The target was the toxin CcdB from Sphingomonadales: MARLDVHRQPDGALVLDCQADILSGLNTRLVVPLLPPDEAPAVAADRLNPKFEIEGETVIMFTQFASAMPIRELGTPIVSLAKEHSAIMNALDMLLTGY

The starting binder was an antibody Fv with heavy and light variable domains: VH: QVQLQQSGPRLVRPSQTLSLTCAISGDKLPRRNIAWSWIRQSPSRGLEWLGRTYYKGSWSNDYAVSVKSRITVNPDTSRNQFTLQLNSVTPEDTALYYCARDFKYGEYVFADYWGQGTLVTVSS VL: QSALTQPASVSGSPGQSITISCTGTSSDVGGGNLVTWYQQHPDKAPKVLLYYTSYRYSGVSSRFSGSKSGNTASLTISGLQAEDQADYHCSSVAGNLRLVFGGGTKLTVL

Folding the sequences together gives this model.
Amino acid sequence: MARLDVHRQPDGALVLDCQADILSGLNTRLVVPLLPPDEAPAVAADRLNPKFEIEGETVIMFTQFASAMPIRELGTPIVSLAKEHSAIMNALDMLLTGY
Amino acid sequence: QVQLQQSGPRLVRPSQTLSLTCAISGDKLPRRNIAWSWIRQSPSRGLEWLGRTYYKGSWSNDYAVSVKSRITVNPDTSRNQFTLQLNSVTPEDTALYYCARDFKYGEYVFADYWGQGTLVTVSS
Amino acid sequence: QSALTQPASVSGSPGQSITISCTGTSSDVGGGNLVTWYQQHPDKAPKVLLYYTSYRYSGVSSRFSGSKSGNTASLTISGLQAEDQADYHCSSVAGNLRLVFGGGTKLTVL
Repeated sequence: MARLDVHRQPDGALVLDCQADILSGLNTRLVVPLLPPDEAPAVAADRLNPKFEIEGETVIMFTQFASAMPIRELGTPIVSLAKEHSAIMNALDMLLTGY
Repeated sequence: QVQLQQSGPRLVRPSQTLSLTCAISGDKLPRRNIAWSWIRQSPSRGLEWLGRTYYKGSWSNDYAVSVKSRITVNPDTSRNQFTLQLNSVTPEDTALYYCARDFKYGEYVFADYWGQGTLVTVSS
Repeated sequence: QSALTQPASVSGSPGQSITISCTGTSSDVGGGNLVTWYQQHPDKAPKVLLYYTSYRYSGVSSRFSGSKSGNTASLTISGLQAEDQADYHCSSVAGNLRLVFGGGTKLTVL
């Protein structure tokens, strides 16, 4: 369990763990859903909703749907998006500050 | 591109059952985060959500309180469609009926695709 | 009768900005609930403009913006154009994931 790991939930849904590693002692993680286009509302292209490739499939980071998730509900880690940290931080900055 | 095509009768007599069908193209039943709703519109009440069906481990329904005793919304996965049945109709059920696709995530839901609408008149 | 209150009509001239209000209660608009705005042209089904109170649906002009304060959500249309003449509906989610709608606002562009 590390910041910017992608987890697959039991039902196959994907979440991005956005919580700092130093806060691993908490019972919850701040997560953002990664939704395929056919399971999500159509969004305007902007920095709030960056796209990534996970296992050959396009997913959209729905930053506005960020939530706390109990650690036991995270599911299996499948890949890290640490290489995408700039786009992810840019999206979180937009959510939190508007800039 | 998701499209919803409605069919069904336009005239229904009081006390009978109103039945409408919504055929889906460009999407499939079931799909995660997606529910399928019926909404009606009349001059006196505006837009009024009636109910939905969705799959989460099993098929479930949510119904508006005002019609809960009379409404059934059923999925038909083999035909990629869903239906409305509204029993015991009165002239107050006269309205333009829409089917819609709901995006549903957590406690937030909204209808992002709508059918063309079917004007149903309930009269003798 | 609608659960959310909208003005019955609003008018504006091309190029102006107008705002349409949607007022509910602490249990459907004010309590953290999120608002959706729909545009409906005559003889057409509604189309989503904004979801999650302020986020534009794909293809929606940046002239449309949304906000919420207290029990009131607002749709603002800047640079008003003739094609903006339509009915506008707000919606929110009441308890048990029930959709509730405003009474609708007819926008006339003069």

The site centred on a target loop running from Pro36 to Ala44, in which acidic Asp38 and Glu39 preceded a nonpolar stretch including Pro41, Ala42 and Val43. Nearby, the target presented Pro33, Leu35, Phe62, Gln64 and Phe65, and a short segment from Asp11 to Ala13. Binder residues are marked heavy or light, and numbering is sequential along each chain. All structures were computed, and every verdict on binding came from a predicted score for the interface, not from a measurement.

## Design 1: heavy Tyr105 and Phe110

The starting binder, as the current lead, received tryptophan in place of heavy Tyr105 and tyrosine in place of heavy Phe110, both in CDR-H3. The former had rested against target Pro33 and Phe65, the latter against target Pro41. The design was predicted to bind far worse, and no reliable bound arrangement emerged. Both edits added bulk against nonpolar surfaces, so crowding was plausible, but neither could be singled out.

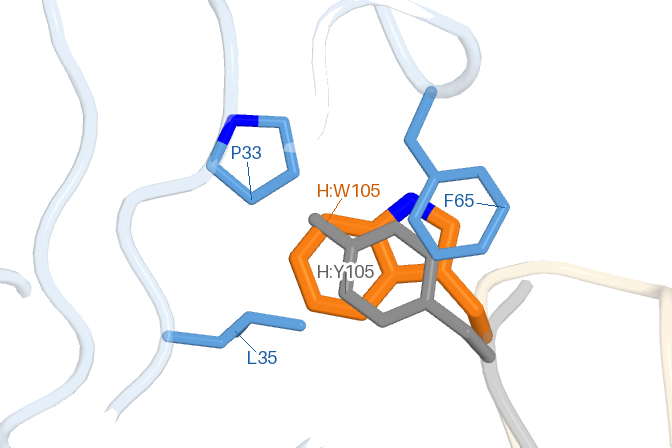
Tryptophan (orange) in place of heavy Tyr105 (gray), with target Pro33, Leu35 and Phe65 in blue. Dashes in these pictures mark polar contacts in a single prediction; the text counts only contacts that most of the models share.

## Design 2: heavy Asp112 and light Tyr52

Tyrosine went in place of heavy Asp112, which had only grazed target Pro41, and threonine in place of light Tyr52, which had lain against target Gln64 and Phe65 and hydrogen-bonded to the Gln64 backbone. The pair was predicted to impair binding.

Heavy Tyr112 settled on target Pro41, but light Thr52 reached only Phe65. Elsewhere, heavy Arg101 and Tyr108 gained contacts, while heavy Asn33 and light Ser58 lost hydrogen bonds. The losses may have outweighed the gains.

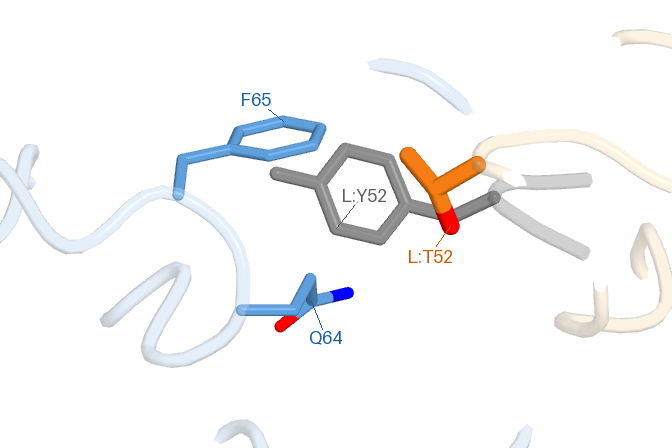
Threonine in place of light Tyr52, beside target Gln64 and Phe65.

## Design 3: light Tyr57

The only edit was arginine in place of light Tyr57, a CDR-L2 residue that had covered target Pro41 and Ala42. By the score, the result was far inferior to the current lead, and the complex could not be modelled with confidence. Aromatic rings pack well against proline, and a flexible, charged side chain was probably a poor substitute on this nonpolar stretch.

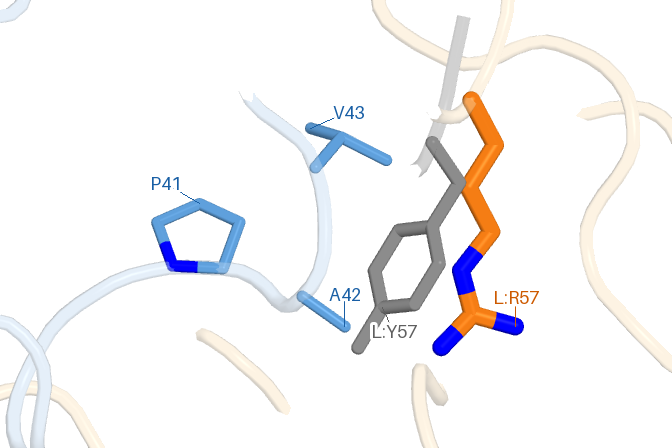
Arginine in place of light Tyr57, with target Pro41, Ala42 and Val43.

## Design 4: heavy Arg32 and light Tyr55

This design carried phenylalanine in place of heavy Arg32 and glycine in place of light Tyr55. The arginine had hydrogen-bonded to the backbone of target Asp11, touched Gly12 and Ala13, and formed a salt bridge with Glu39. The tyrosine had touched target Leu48 and Gln64. Binding was predicted to be far weaker, with no dependable pose to inspect. One edit removed a charged hydrogen-bond donor and the other an entire side chain, so either could have been costly.

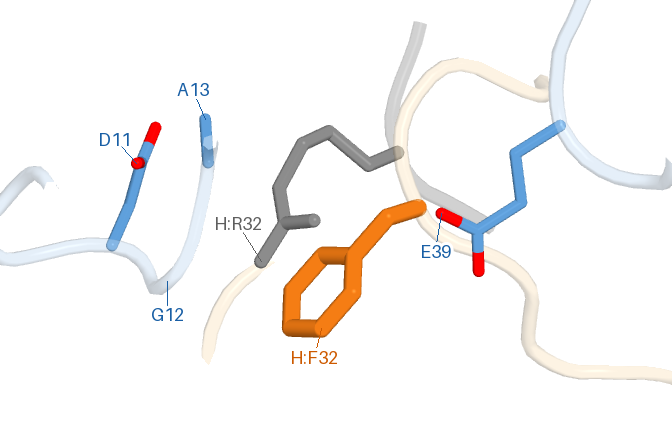
Phenylalanine in place of heavy Arg32, near target Asp11, Gly12, Ala13 and Glu39.

## Design 5: light Ser58

Tyrosine was put in place of light Ser58, which had sat against target Ala42 and shared a backbone-to-backbone hydrogen bond with it. The design was predicted to bind worse. The tyrosine touched both Ala42 and Val43 of the target, but the hydrogen bond was gone. Its bulk probably kept the two backbones from meeting properly.

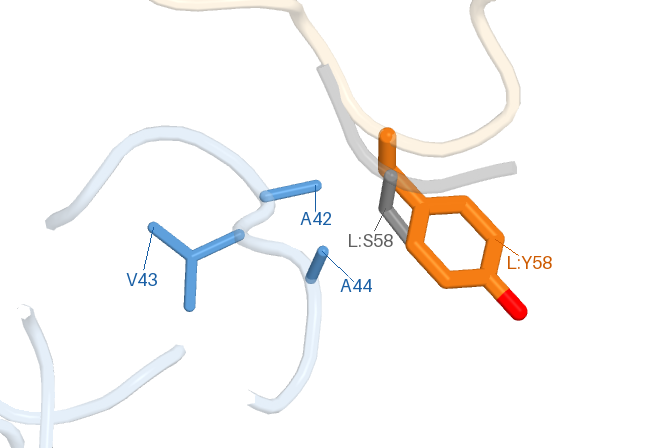
Tyrosine in place of light Ser58, alongside target Ala42, Val43 and Ala44.

## Design 6: heavy Arg32 and light Arg56

Histidine stood in place of heavy Arg32, the partner of target Asp11 to Ala13 and Glu39, and tyrosine in place of light Arg56, which had merely brushed target Ala44. These edits were predicted to impair binding greatly, and the binder's placement became uncertain. Histidine is shorter than arginine and mostly neutral, so it may have failed to reach the same partners, although the light-chain edit could also have contributed.

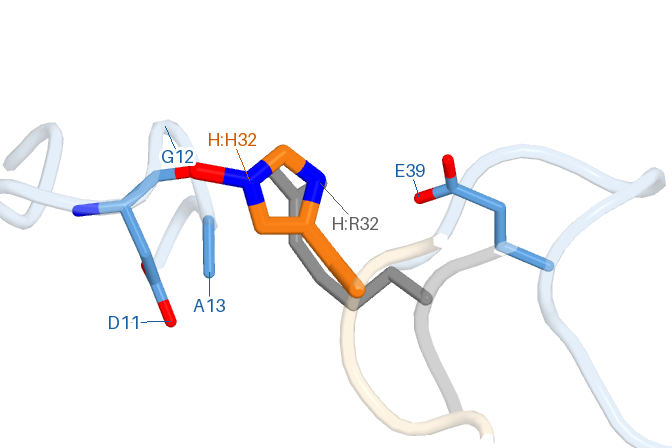
Histidine in place of heavy Arg32, with target Asp11, Gly12, Ala13 and Glu39.

## Design 7: heavy Asn33 and Asp112

The edits were tyrosine in place of heavy Asn33, which had hydrogen-bonded to the backbone of target Glu39, and glutamate in place of heavy Asp112, at the edge of target Pro41. This design was predicted to bind better and became the current lead.

Heavy Tyr33 lay against target Leu35, Pro36 and Glu39, bonding to Glu39 through its own backbone. Heavy Glu112, longer than aspartate by one methylene group, met target Pro41 and hydrogen-bonded to the Ala42 backbone. Heavy Ile34 also came against target Glu39. Meanwhile heavy Arg32 traded its packing and salt bridge with that glutamate for a backbone hydrogen bond, and heavy Arg31 stopped packing against target Asp38. Broader nonpolar contact and longer reach probably repaid these losses, though the share of each edit was unknown.

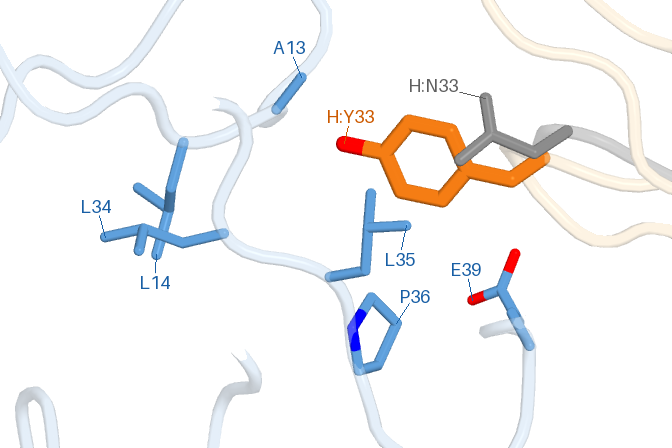
Tyrosine in place of heavy Asn33, among target residues including Leu35, Pro36 and Glu39.

## Design 8: heavy Phe103 and light Arg56

Isoleucine went in place of heavy Phe103, which had nestled among target Leu35, Pro41 and Phe65, and leucine in place of light Arg56, which had no lasting target contact. The design was predicted to bind much more weakly and gave no trustworthy complex. A smaller, branched side chain may not have spanned the pocket as the flat ring had, but the two edits were not tested apart.

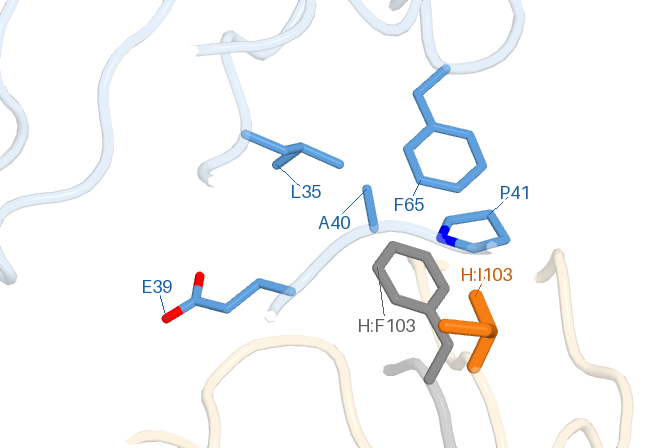
Isoleucine in place of heavy Phe103, with target residues including Leu35, Pro41 and Phe65.

## Design 9: heavy Tyr105 and light Tyr57

Lysine was put in place of heavy Tyr105, the neighbour of target Pro33 and Phe65, and arginine in place of light Tyr57, which in the current lead touched target Ala42. The combination was far inferior by the score, and its contacts could not be assigned reliably. Both edits exchanged a ring for a charge beside nonpolar surface. The arginine alone had caused a large decline in design 3, so the effect of the lysine remained unclear.

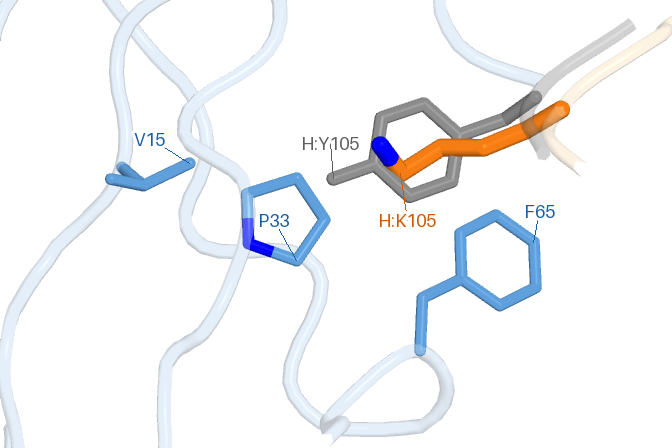
Lysine in place of heavy Tyr105, laid onto the earlier design's pose, with target Val15, Pro33 and Phe65.

## Design 10: heavy Arg31 and Ala35

CDR-H1 received lysine in place of heavy Arg31, which had formed a salt bridge with target Asp38 and touched Glu39, and leucine in place of heavy Ala35, which had no consistent target contact. Together they were predicted to improve binding, and both passed into the current lead.

Heavy Lys31 kept the arginine's contacts, and heavy Leu35 stayed off the target. Two CDR-H3 contacts appeared: heavy Arg101 bonded to the backbone of target Asp38, and heavy Phe103 touched target Glu39. One or both edits may have acted indirectly by adjusting how the loops sat.

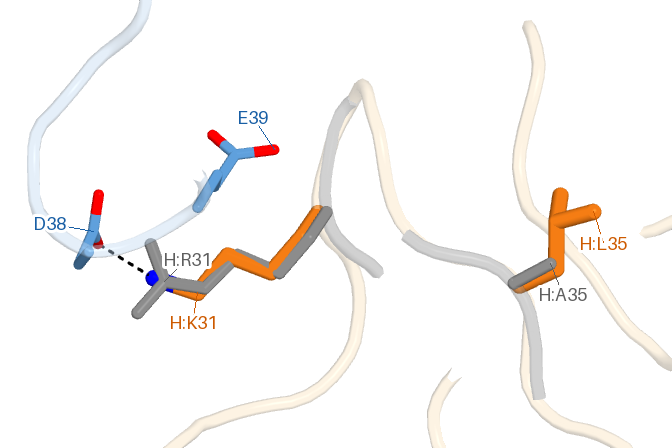
Lysine in place of heavy Arg31 and leucine in place of heavy Ala35, with target Asp38 and Glu39.

## Design 11: light Thr53

Alanine went in place of light Thr53, a CDR-L2 residue without a persistent target contact. The design was predicted to bind more tightly and took over as the current lead. The alanine made no steady contact either, but target Phe65 gained heavy Tyr108 as a neighbour and lost light Tyr51. That exchange did not clearly explain the gain; a smaller side chain may have let nearby residues settle differently.

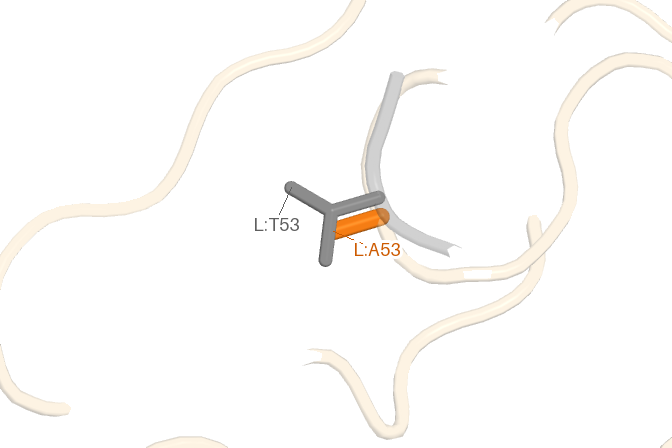
Alanine in place of light Thr53, with no target residue close enough to be drawn.

## Design 12: heavy Tyr108 and light Gly31

This design had phenylalanine in place of heavy Tyr108, which had leaned on target Phe65, and serine in place of light Gly31, which had not engaged the target. Predicted binding was essentially unchanged, and neither edit was kept. Heavy Phe108 preserved the ring contact and light Ser31 added none, consistent with two neutral edits.

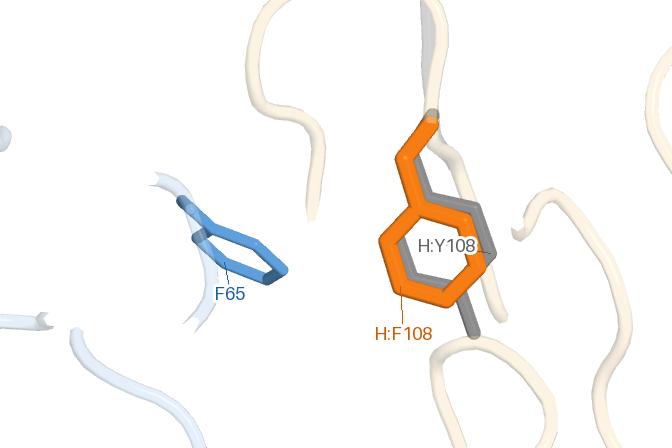
Phenylalanine in place of heavy Tyr108, beside target Phe65.

## Design 13: light Val29 and Ala53

Isoleucine was put in place of light Val29 and valine in place of light Ala53; neither position had made regular contact with the target. The design was predicted to bind worse. The new residues also stayed off the target, so contacts offered no explanation. Valine is beta-branched like the original threonine, which suggested that light position 53 preferred a small side chain, although the isoleucine might have been responsible.

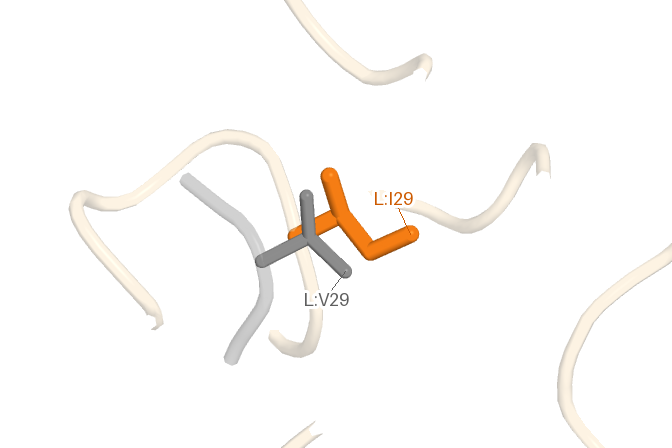
Isoleucine in place of light Val29, with no target residue near enough to show.

## Design 14: heavy Tyr108

Phenylalanine in place of heavy Tyr108, the ring against target Phe65, was now tried alone. It was about level with the current lead by the score and was not adopted. The contact persisted, implying that the tyrosine hydroxyl contributed little.

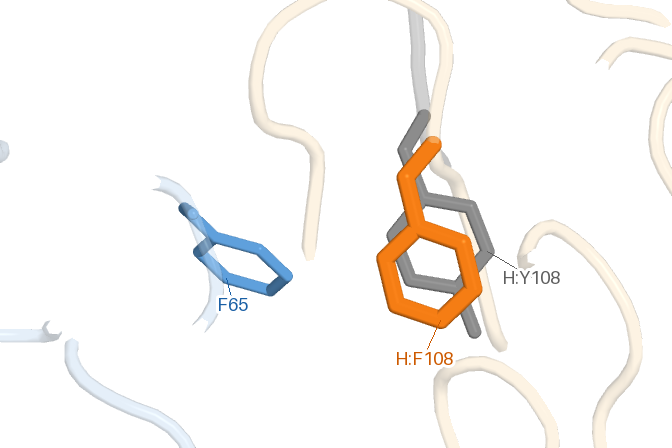
Target Phe65 with phenylalanine in place of heavy Tyr108.

## Design 15: heavy Arg32 and Phe103

Phenylalanine went in place of heavy Arg32, which had bonded to target Asp11 and Glu39 and touched Gly12 and Ala13. Tryptophan went in place of heavy Phe103, which had contacted target Leu35, Glu39, Pro41 and Phe65. The design was predicted to bind more weakly.

Heavy Phe32 touched target Asp11 and Ala13 and kept its backbone bond to Glu39, but lost the Asp11 hydrogen bond and the Gly12 contact. Heavy Trp103 reached target Phe62 and bonded to the Glu39 backbone. Light Tyr55 gained a bond to the target Gln64 backbone, while heavy Ile34 left target Glu39 and light Tyr51 left target Val43. Losing the arginine was a plausible cause, since every design lacking it had fared worse, though always alongside another edit.

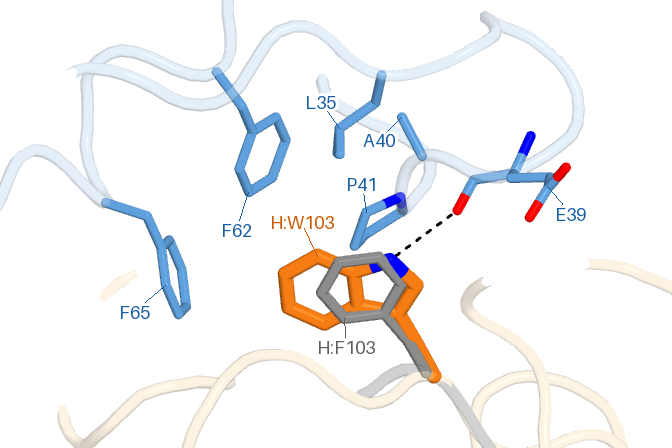
Tryptophan in place of heavy Phe103, among target Leu35, Glu39, Ala40, Pro41, Phe62 and Phe65.

## The resulting binder

Design 11 was the best overall. It carried Lys31, Tyr33, Leu35 and Glu112 in the heavy chain and Ala53 in the light chain. It was predicted to bind far better than the starting binder, with a confidently modelled interface.

Its sequence was: VH: QVQLQQSGPRLVRPSQTLSLTCAISGDKLPKRYILWSWIRQSPSRGLEWLGRTYYKGSWSNDYAVSVKSRITVNPDTSRNQFTLQLNSVTPEDTALYYCARDFKYGEYVFAEYWGQGTLVTVSS VL: QSALTQPASVSGSPGQSITISCTGTSSDVGGGNLVTWYQQHPDKAPKVLLYYASYRYSGVSSRFSGSKSGNTASLTISGLQAEDQADYHCSSVAGNLRLVFGGGTKLTVL

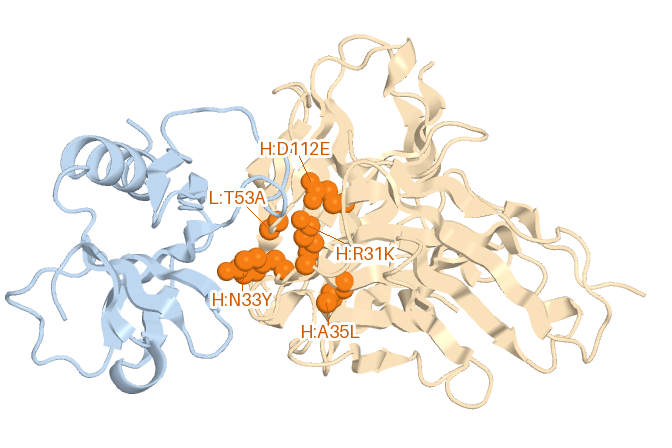
The whole final complex, with the target pale blue, the binder pale orange and side chains that differ from the start as orange spheres.

The predictions favored aromatic rings over the target's nonpolar surface: heavy Tyr33 on Leu35 and Pro36, heavy Phe103 among Leu35, Pro41 and Phe65, heavy Phe110 on Pro41, and light Tyr57 on Ala42. Heavy Tyr105, light Tyr52 and either tyrosine or phenylalanine at heavy 108 surrounded target Phe65, while light Tyr51 and Tyr55 met target Gln64.

Among polar contacts, they favored a positive residue at heavy 31 facing target Asp38, arginines at heavy 32 and 101 bonding to the target backbone at Asp11 and Asp38, and heavy Glu112 and a compact light Ser58 bonding to the backbone of target Ala42. Away from direct contact, alanine was preferred at light 53.

The clearest things to avoid, each tested alone, were arginine at light 57 and a bulky tyrosine at light 58. On the weaker evidence of paired edits, the predictions also disfavored replacing heavy Arg32, resizing heavy Phe103 or Tyr105, and removing the rings of light Tyr52 or Tyr55.